Design review of a minibinder against an HPt domain-containing protein

The target was an HPt domain-containing protein from Eubacteriales, possibly a single domain of it. The site was a mostly helical surface mixing nonpolar, polar and charged side chains.

Target sequence: MNQEIKEELSAAGVNMKEALERLMNNEMLLERLLIKFKADKNFEGLEKALGEQKYEEAFHCAHTLKGVAGNLGMEKLMEADIVVVEKLRSQNYDGIETDMEAVRNAYTSVMDVIQKIG

Starting minibinder, 63 residues: SKEEEREILRTIRYIIKKGYDFAYYLLKMIVDDVLDRKEEFSEEFLKEVLRLFNKYLEDQANQ

Predicted structure:
Amino acid sequence: MNQEIKEELSAAGVNMKEALERLMNNEMLLERLLIKFKADKNFEGLEKALGEQKYEEAFHCAHTLKGVAGNLGMEKLMEADIVVVEKLRSQNYDGIETDMEAVRNAYTSVMDVIQKIG
Amino acid sequence: SKEEEREILRTIRYIIKKGYDFAYYLLKMIVDDVLDRKEEFSEEFLKEVLRLFNKYLEDQANQ
Repeated sequence: MNQEIKEELSAAGVNMKEALERLMNNEMLLERLLIKFKADKNFEGLEKALGEQKYEEAFHCAHTLKGVAGNLGMEKLMEADIVVVEKLRSQNYDGIETDMEAVRNAYTSVMDVIQKIG
Repeated sequence: SKEEEREILRTIRYIIKKGYDFAYYLLKMIVDDVLDRKEEFSEEFLKEVLRLFNKYLEDQANQ
């Protein structure tokens, strides 16, 4: 994984130092797990479930997305997602559409970079 | 490759030794990736990955 991609991931809210340290600085493995994230369905499922007002399904998607994002050092995405997770947990949906805008922006930012990884 | 297998095993042992609160989920992501690509790896490597993960799970259950 080249330096330009690492810088773009950092700009998209990934804590590259921590993500690498968790994996013994195994860049190949981090790159592979990021490529695997291309197939993640939790963001899509979260948006769909919220649009259909299926709040238990939405909670599952958001909670799983938080875990995956946290594991990969995607701090901006994880922090935005936590707000949604807690609103779903408390069954208080006020402003959740605005919170989802933050999730979508963070998700799109990191995914745009990941698409450039082979 | 044998080099990739060695690096993955070292990374797994490292994560287990560090004892991160999130270690289970990180190890599971690694194991799932290995199993998704199992045809790329030797049988001996696959057995060792699973042995390490199962040992980790047993150790967590006994705490």

The site included the target's Leu23, Met24, Leu29, Leu33 and Leu72, its basic Arg22, Arg32 and Lys36, and a helical stretch from His63 to Asn71. All structures and effects on binding were computed, not measured.

Round 1 made Tyr20→Asp in the binder's loop, where the tyrosine had rested against target Arg22. Its predicted effect was to leave binding about as it was. The aspartate found no lasting contact, despite the positive charge nearby, and the starting sequence remained the working design.

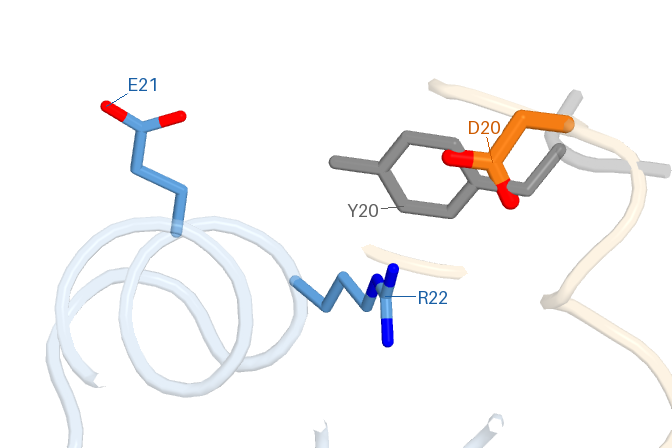
Tyr20→Asp beside target Glu21 and Arg22, with the old side chain gray, the new one orange and target residues blue. Each close-up shows one of several predicted models, with close polar atoms joined by dashes; the text counts only contacts that most of the models share.

Round 2 made Thr11→Ile in the binder's first helix, where the threonine had touched target Leu23 and Leu29 and hydrogen-bonded to target Asn26. Of the two designs, the better predicted binder was the variant, which became the working design. Isoleucine gave up the hydrogen bond but lay against all three residues and target Met24. A compact nonpolar side chain probably suited this largely hydrophobic patch better.

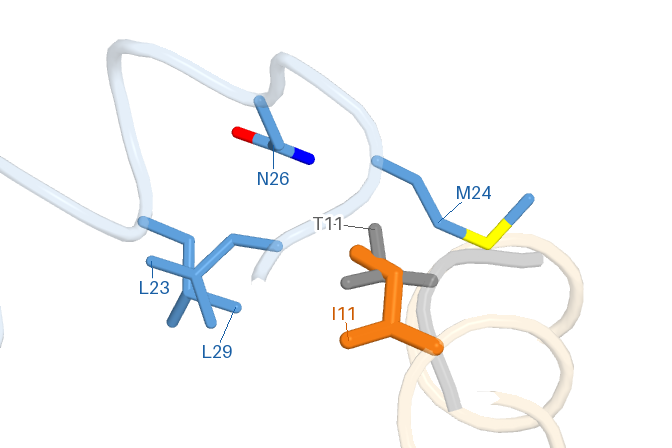
Thr11→Ile among target Leu23, Met24, Asn26 and Leu29.

Round 3 made Leu26→Asn + Met29→Val in the second helix. The leucine had contacted target Leu23 and Asn71, and the methionine target Leu33 and Leu72. The modelled outcome was a large loss. The asparagine hydrogen-bonded to target Asn71 but left Leu23, while the valine kept only Leu33. Reduced hydrophobic coverage was the likely cause, though neither replacement was tested alone.

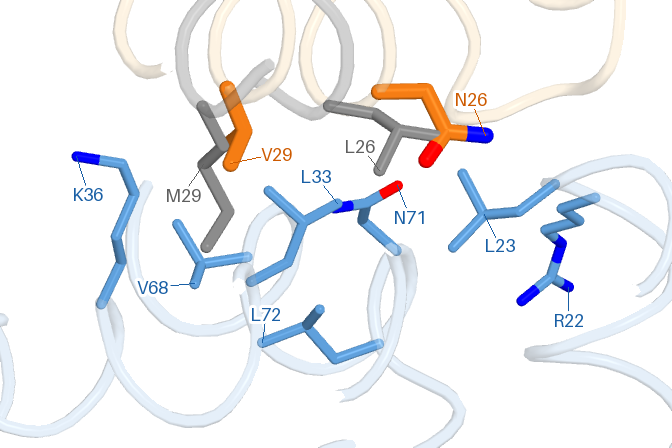
Leu26→Asn + Met29→Val with target Leu23, Leu33, Asn71 and Leu72.

Round 4 made Asp33→Glu in the second helix, where the aspartate had formed a salt bridge with target Arg32. The replacement was predicted to weaken binding. Glutamate bridged to both Arg32 and Lys36 of the target, so the contacts did not explain the loss.

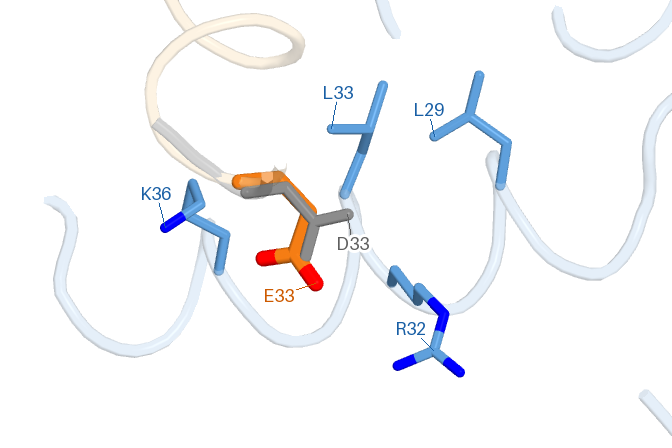
Asp33→Glu near target Arg32 and Lys36.

Round 5 made Asp33→Tyr, replacing the same partner of target Arg32. The working design was by far the better predicted binder. Tyrosine lay against target Leu29, Arg32 and Leu33 and hydrogen-bonded to the arginine, but could form no salt bridge. Together with the glutamate result, this suggested that both charge and short length mattered.

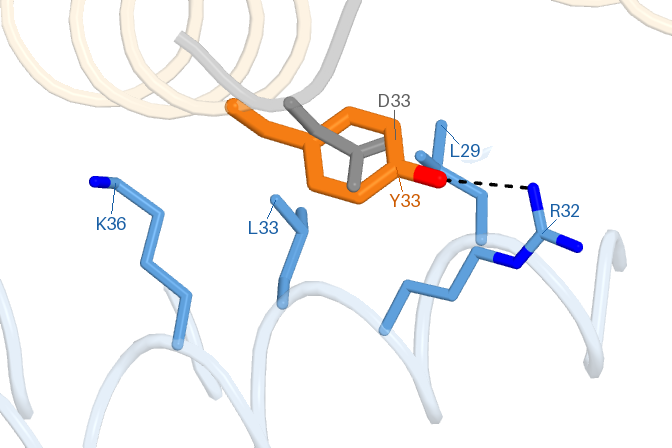
Asp33→Tyr with target Leu29, Arg32, Leu33 and Lys36.

Round 6 made Arg37→Met in the second helix, where the arginine had leaned on target Arg32 despite their like charges. The computed outcome was a loss. Methionine kept that contact and removed the apparent repulsion, leaving no local explanation. Elsewhere, binder Phe22 and Tyr25 lost contacts along the target helix bearing His63, perhaps reflecting a shifted binder.

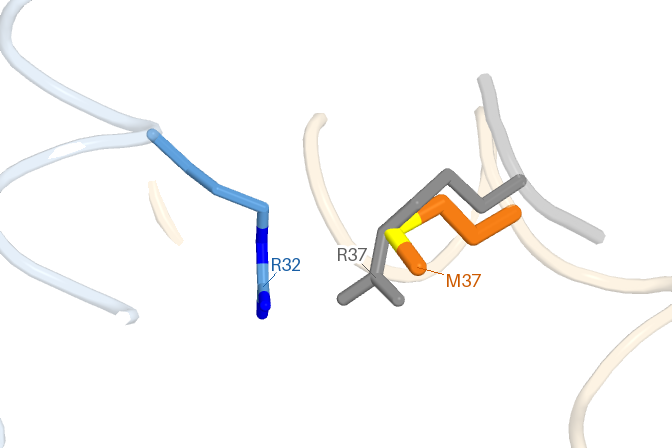
Arg37→Met beside target Arg32.

Round 7 made Ala23→His + Tyr25→Gln early in the second helix. The alanine had grazed target Asn71, and the tyrosine had covered target Thr64, Gly67 and Val68. The pair left predicted binding about the same and was not kept. Histidine made no steady contact and glutamine only brushed target Asn71, so the contacts did not account for this tolerance.

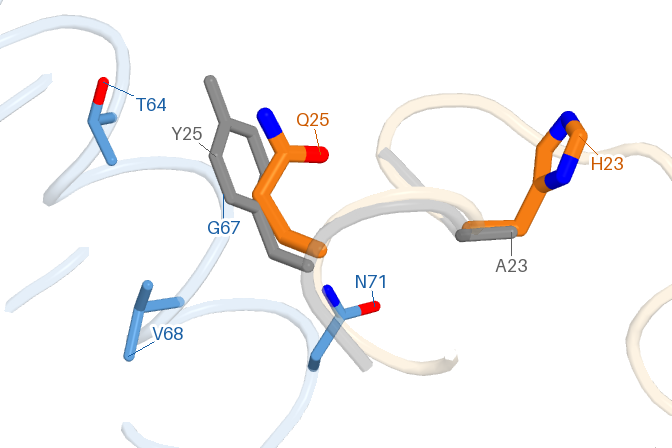
Ala23→His + Tyr25→Gln with target Thr64, Gly67, Val68 and Asn71.

Round 8 made Tyr20→Trp + Met29→Glu, changing the loop's contact with target Arg22 and the second helix's contact with target Leu33 and Leu72. The better modelled binder was the working design. Tryptophan stayed on the arginine, while glutamate scarcely reached target Leu33 and Lys36. Putting a charge where methionine had met leucines was a plausible cost, although it was not isolated.

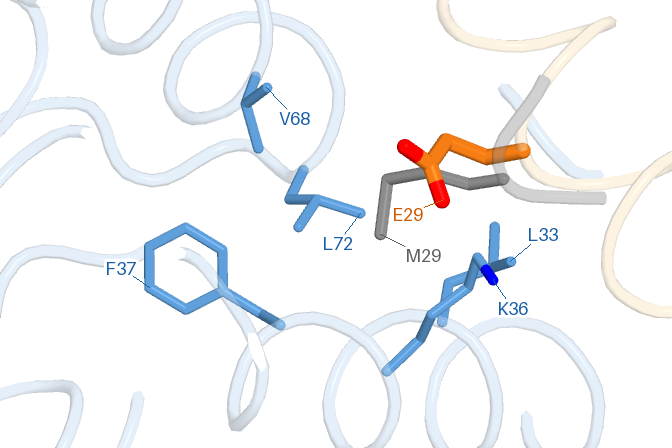
Met29→Glu with target Leu33, Lys36, Phe37, Val68 and Leu72.

Round 9 made Tyr14→His + Phe22→Asn. The first-helix tyrosine had touched target Arg22 and Met24; the loop phenylalanine had touched target His63 and Gly67, with a backbone hydrogen bond to Asn71. The predicted outcome was an improvement, and both replacements entered the working design. Histidine kept target Met24 and hydrogen-bonded to the backbone of target Glu21, while asparagine retained the Gly67 and Asn71 contacts. Smaller polar residues may have fitted these spots better, but the credit could not be divided.

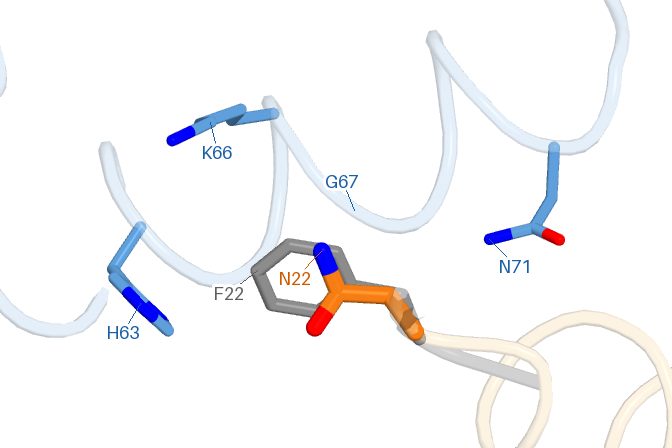
Phe22→Asn with target His63, Lys66, Gly67 and Asn71.

Round 10 made Asp21→Glu in the loop, where the aspartate's backbone had hydrogen-bonded to target Asn71. This left computed binding essentially unchanged and was not carried forward. The bond persisted, presumably because it did not involve the side chain.

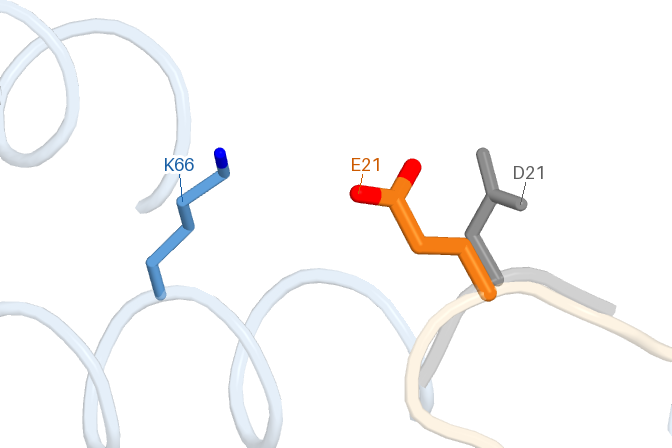
Asp21→Glu near target Lys66.

Round 11 made Tyr24→Glu at a second-helix position with no steady target contact. The better predicted binder was the variant, and it became the working design. Glutamate made no steady contact either, although binder His14 gained contact with target Arg22, and binder Asp33 with target Lys36. The benefit was probably indirect, perhaps because an acidic residue suited the start of a helix or the site's basic residues.

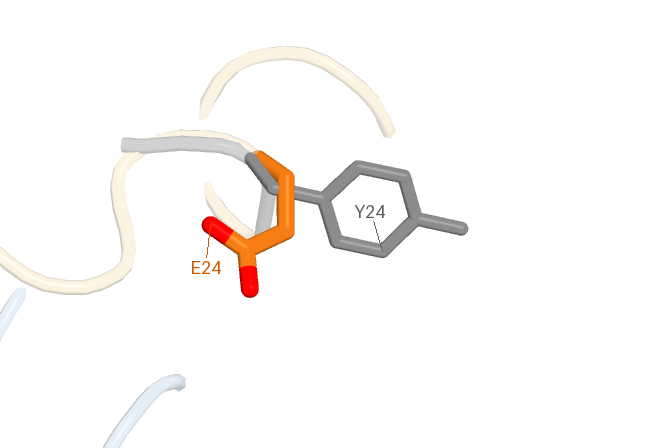
Tyr24→Glu, with no target residue close enough to draw.

Round 12 made Tyr25→Val + Asp32→Trp in the second helix. The tyrosine had spanned target Thr64, Gly67 and Val68, and the aspartate had skimmed target Lys36. The outcome for modelled engagement was a loss. Valine reached only Val68, while tryptophan settled against Lys36. Since round 7 had tolerated removing the tyrosine, valine's poor helix preference or the added tryptophan may have mattered more than the missing ring.

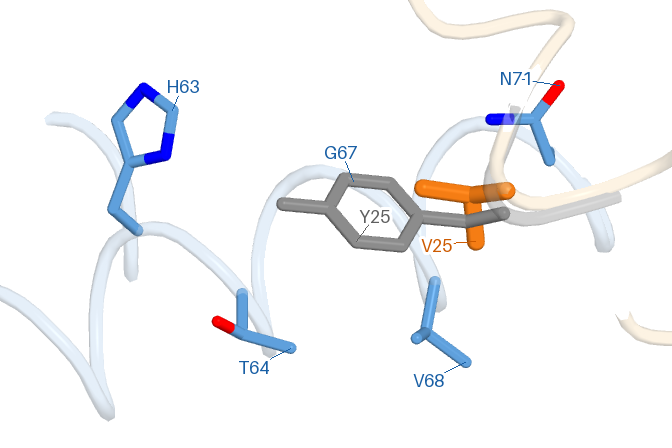
Tyr25→Val with target Thr64, Gly67 and Val68.

Round 13 made Ile15→Gly in the first helix, where the isoleucine had only lightly met target Arg22 and Leu23. This was predicted to weaken binding greatly. Glycine held no contact, and hydrogen bonds from binder His14 and Asp21 to the target disappeared. Lacking a side chain and favoring flexibility, glycine probably undermined the structure that positioned them.

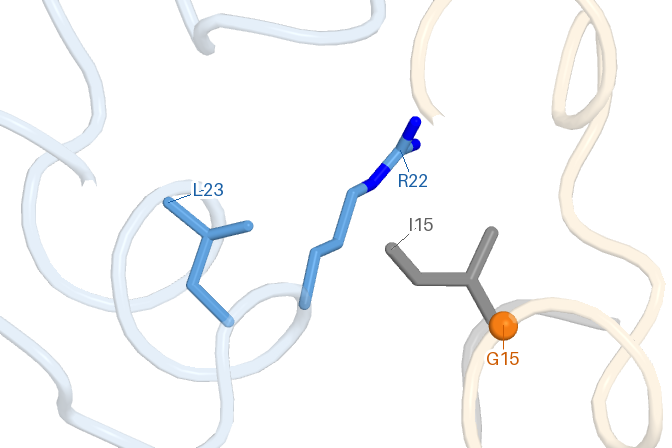
Ile15→Gly near target Arg22 and Leu23.

Round 14 made Asp33→Pro + Arg37→Thr. Both old residues had contacted target Arg32, and the salt-bridging aspartate had also touched target Lys36. The working design was much the better computed binder. Proline only grazed the lysine, and threonine had no steady partner. The lost salt bridge and proline's disruption of the helix could both have contributed.

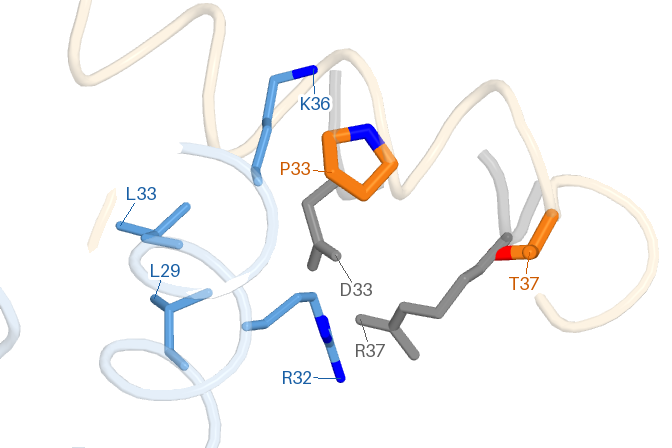
Asp33→Pro + Arg37→Thr near target Arg32 and Lys36.

Round 15 made Ile11→Tyr, where the isoleucine had nestled among target Leu23, Met24, Asn26 and Leu29. The predicted outcome was a large loss. Tyrosine hydrogen-bonded to target Asn26 but lost Leu23, and binder Glu7 and His14 lost their hydrogen bonds to the target. The ring was probably too bulky for the patch.

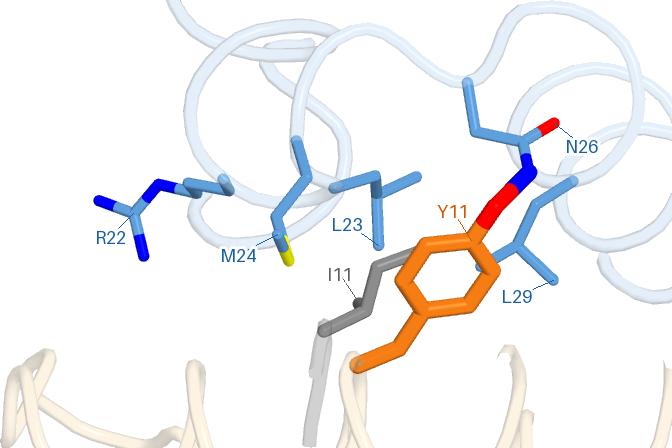
Ile11→Tyr among target Leu23, Met24, Asn26 and Leu29.

Round 16 made His14→Asp + Arg37→Leu. The histidine had bonded to the target's Glu21 backbone and touched its Arg22 and Met24, while the arginine had lain against target Arg32. The pair sharply weakened modelled binding. Aspartate kept only Met24, leucine stayed on Arg32, and the binder's loop lost its backbone bonds to target Asn71. An acid near target Glu21 may have been unfavorable, but round 6 suggested that replacing the arginine also carried a cost.

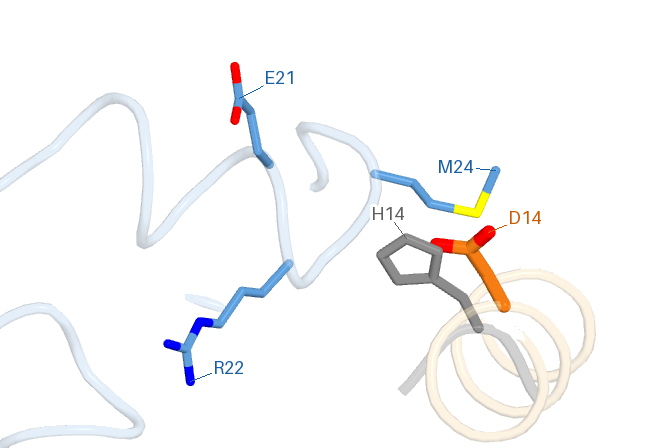
His14→Asp with target Glu21, Arg22 and Met24.

Round 17 made Asp21→Pro + Asp36→Glu. The loop aspartate had made a backbone bond to target Asn71, and the second-helix aspartate a salt bridge to target Lys36. Neither design was clearly the better predicted binder, so the working design stood. Proline lost the backbone bond and glutamate preserved the bridge, suggesting that the bond was dispensable or its loss offset.

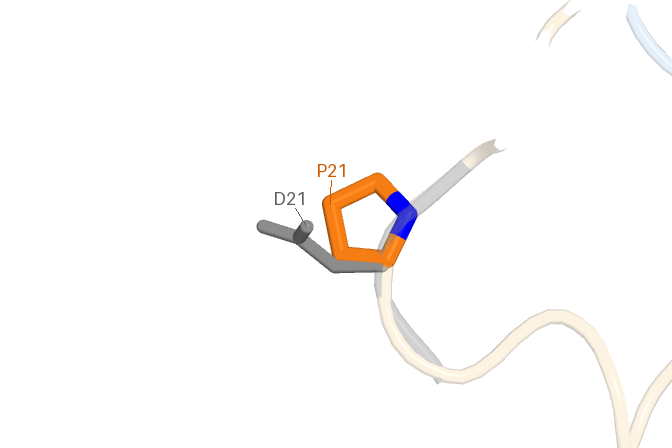
Asp21→Pro, with no target residue near enough to show.

The best design overall came from round 11 and carried Thr11→Ile + Tyr14→His + Phe22→Asn + Tyr24→Glu. It was predicted to bind far better than the start, with a confidently modelled interface.

Final sequence: SKEEEREILRIIRHIIKKGYDNAEYLLKMIVDDVLDRKEEFSEEFLKEVLRLFNKYLEDQANQ

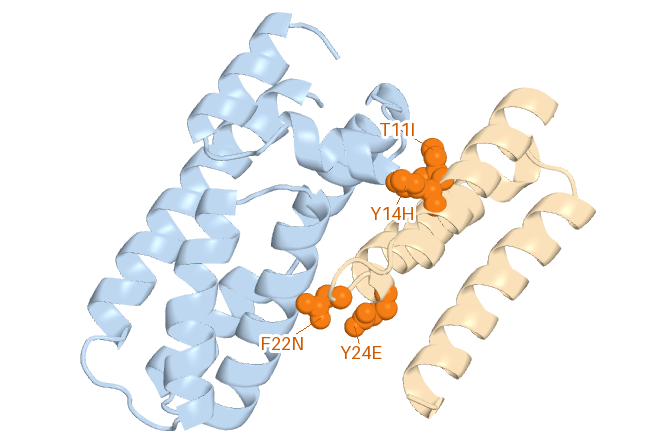
The final complex, with the target pale blue, the binder pale orange and side chains that differ from the start as orange spheres.

The predictions favored a nonpolar center, with binder Ile11 on the target patch around Leu23 and Leu29, Ile15 as likely structural support, and, judging from paired replacements, binder Leu26 and Met29 against target leucines. Around it they favored binder His14 and Asn22 as a pair, and Glu24 away from direct contact. Facing target Arg32 and Lys36, they preferred the short acidic Asp33 and a retained Arg37, and appeared to accept either acid at binder position 36. Binder positions 20, 21, 23 and 25 tolerated some changes. The predictions argued against tyrosine at binder position 11, glycine at 15, longer side chains at 33 and nonpolar substitutes at 37, and, less separably, against aspartate at 14, proline at 33, Val25 with Trp32, and polar or shortened side chains at 26 and 29.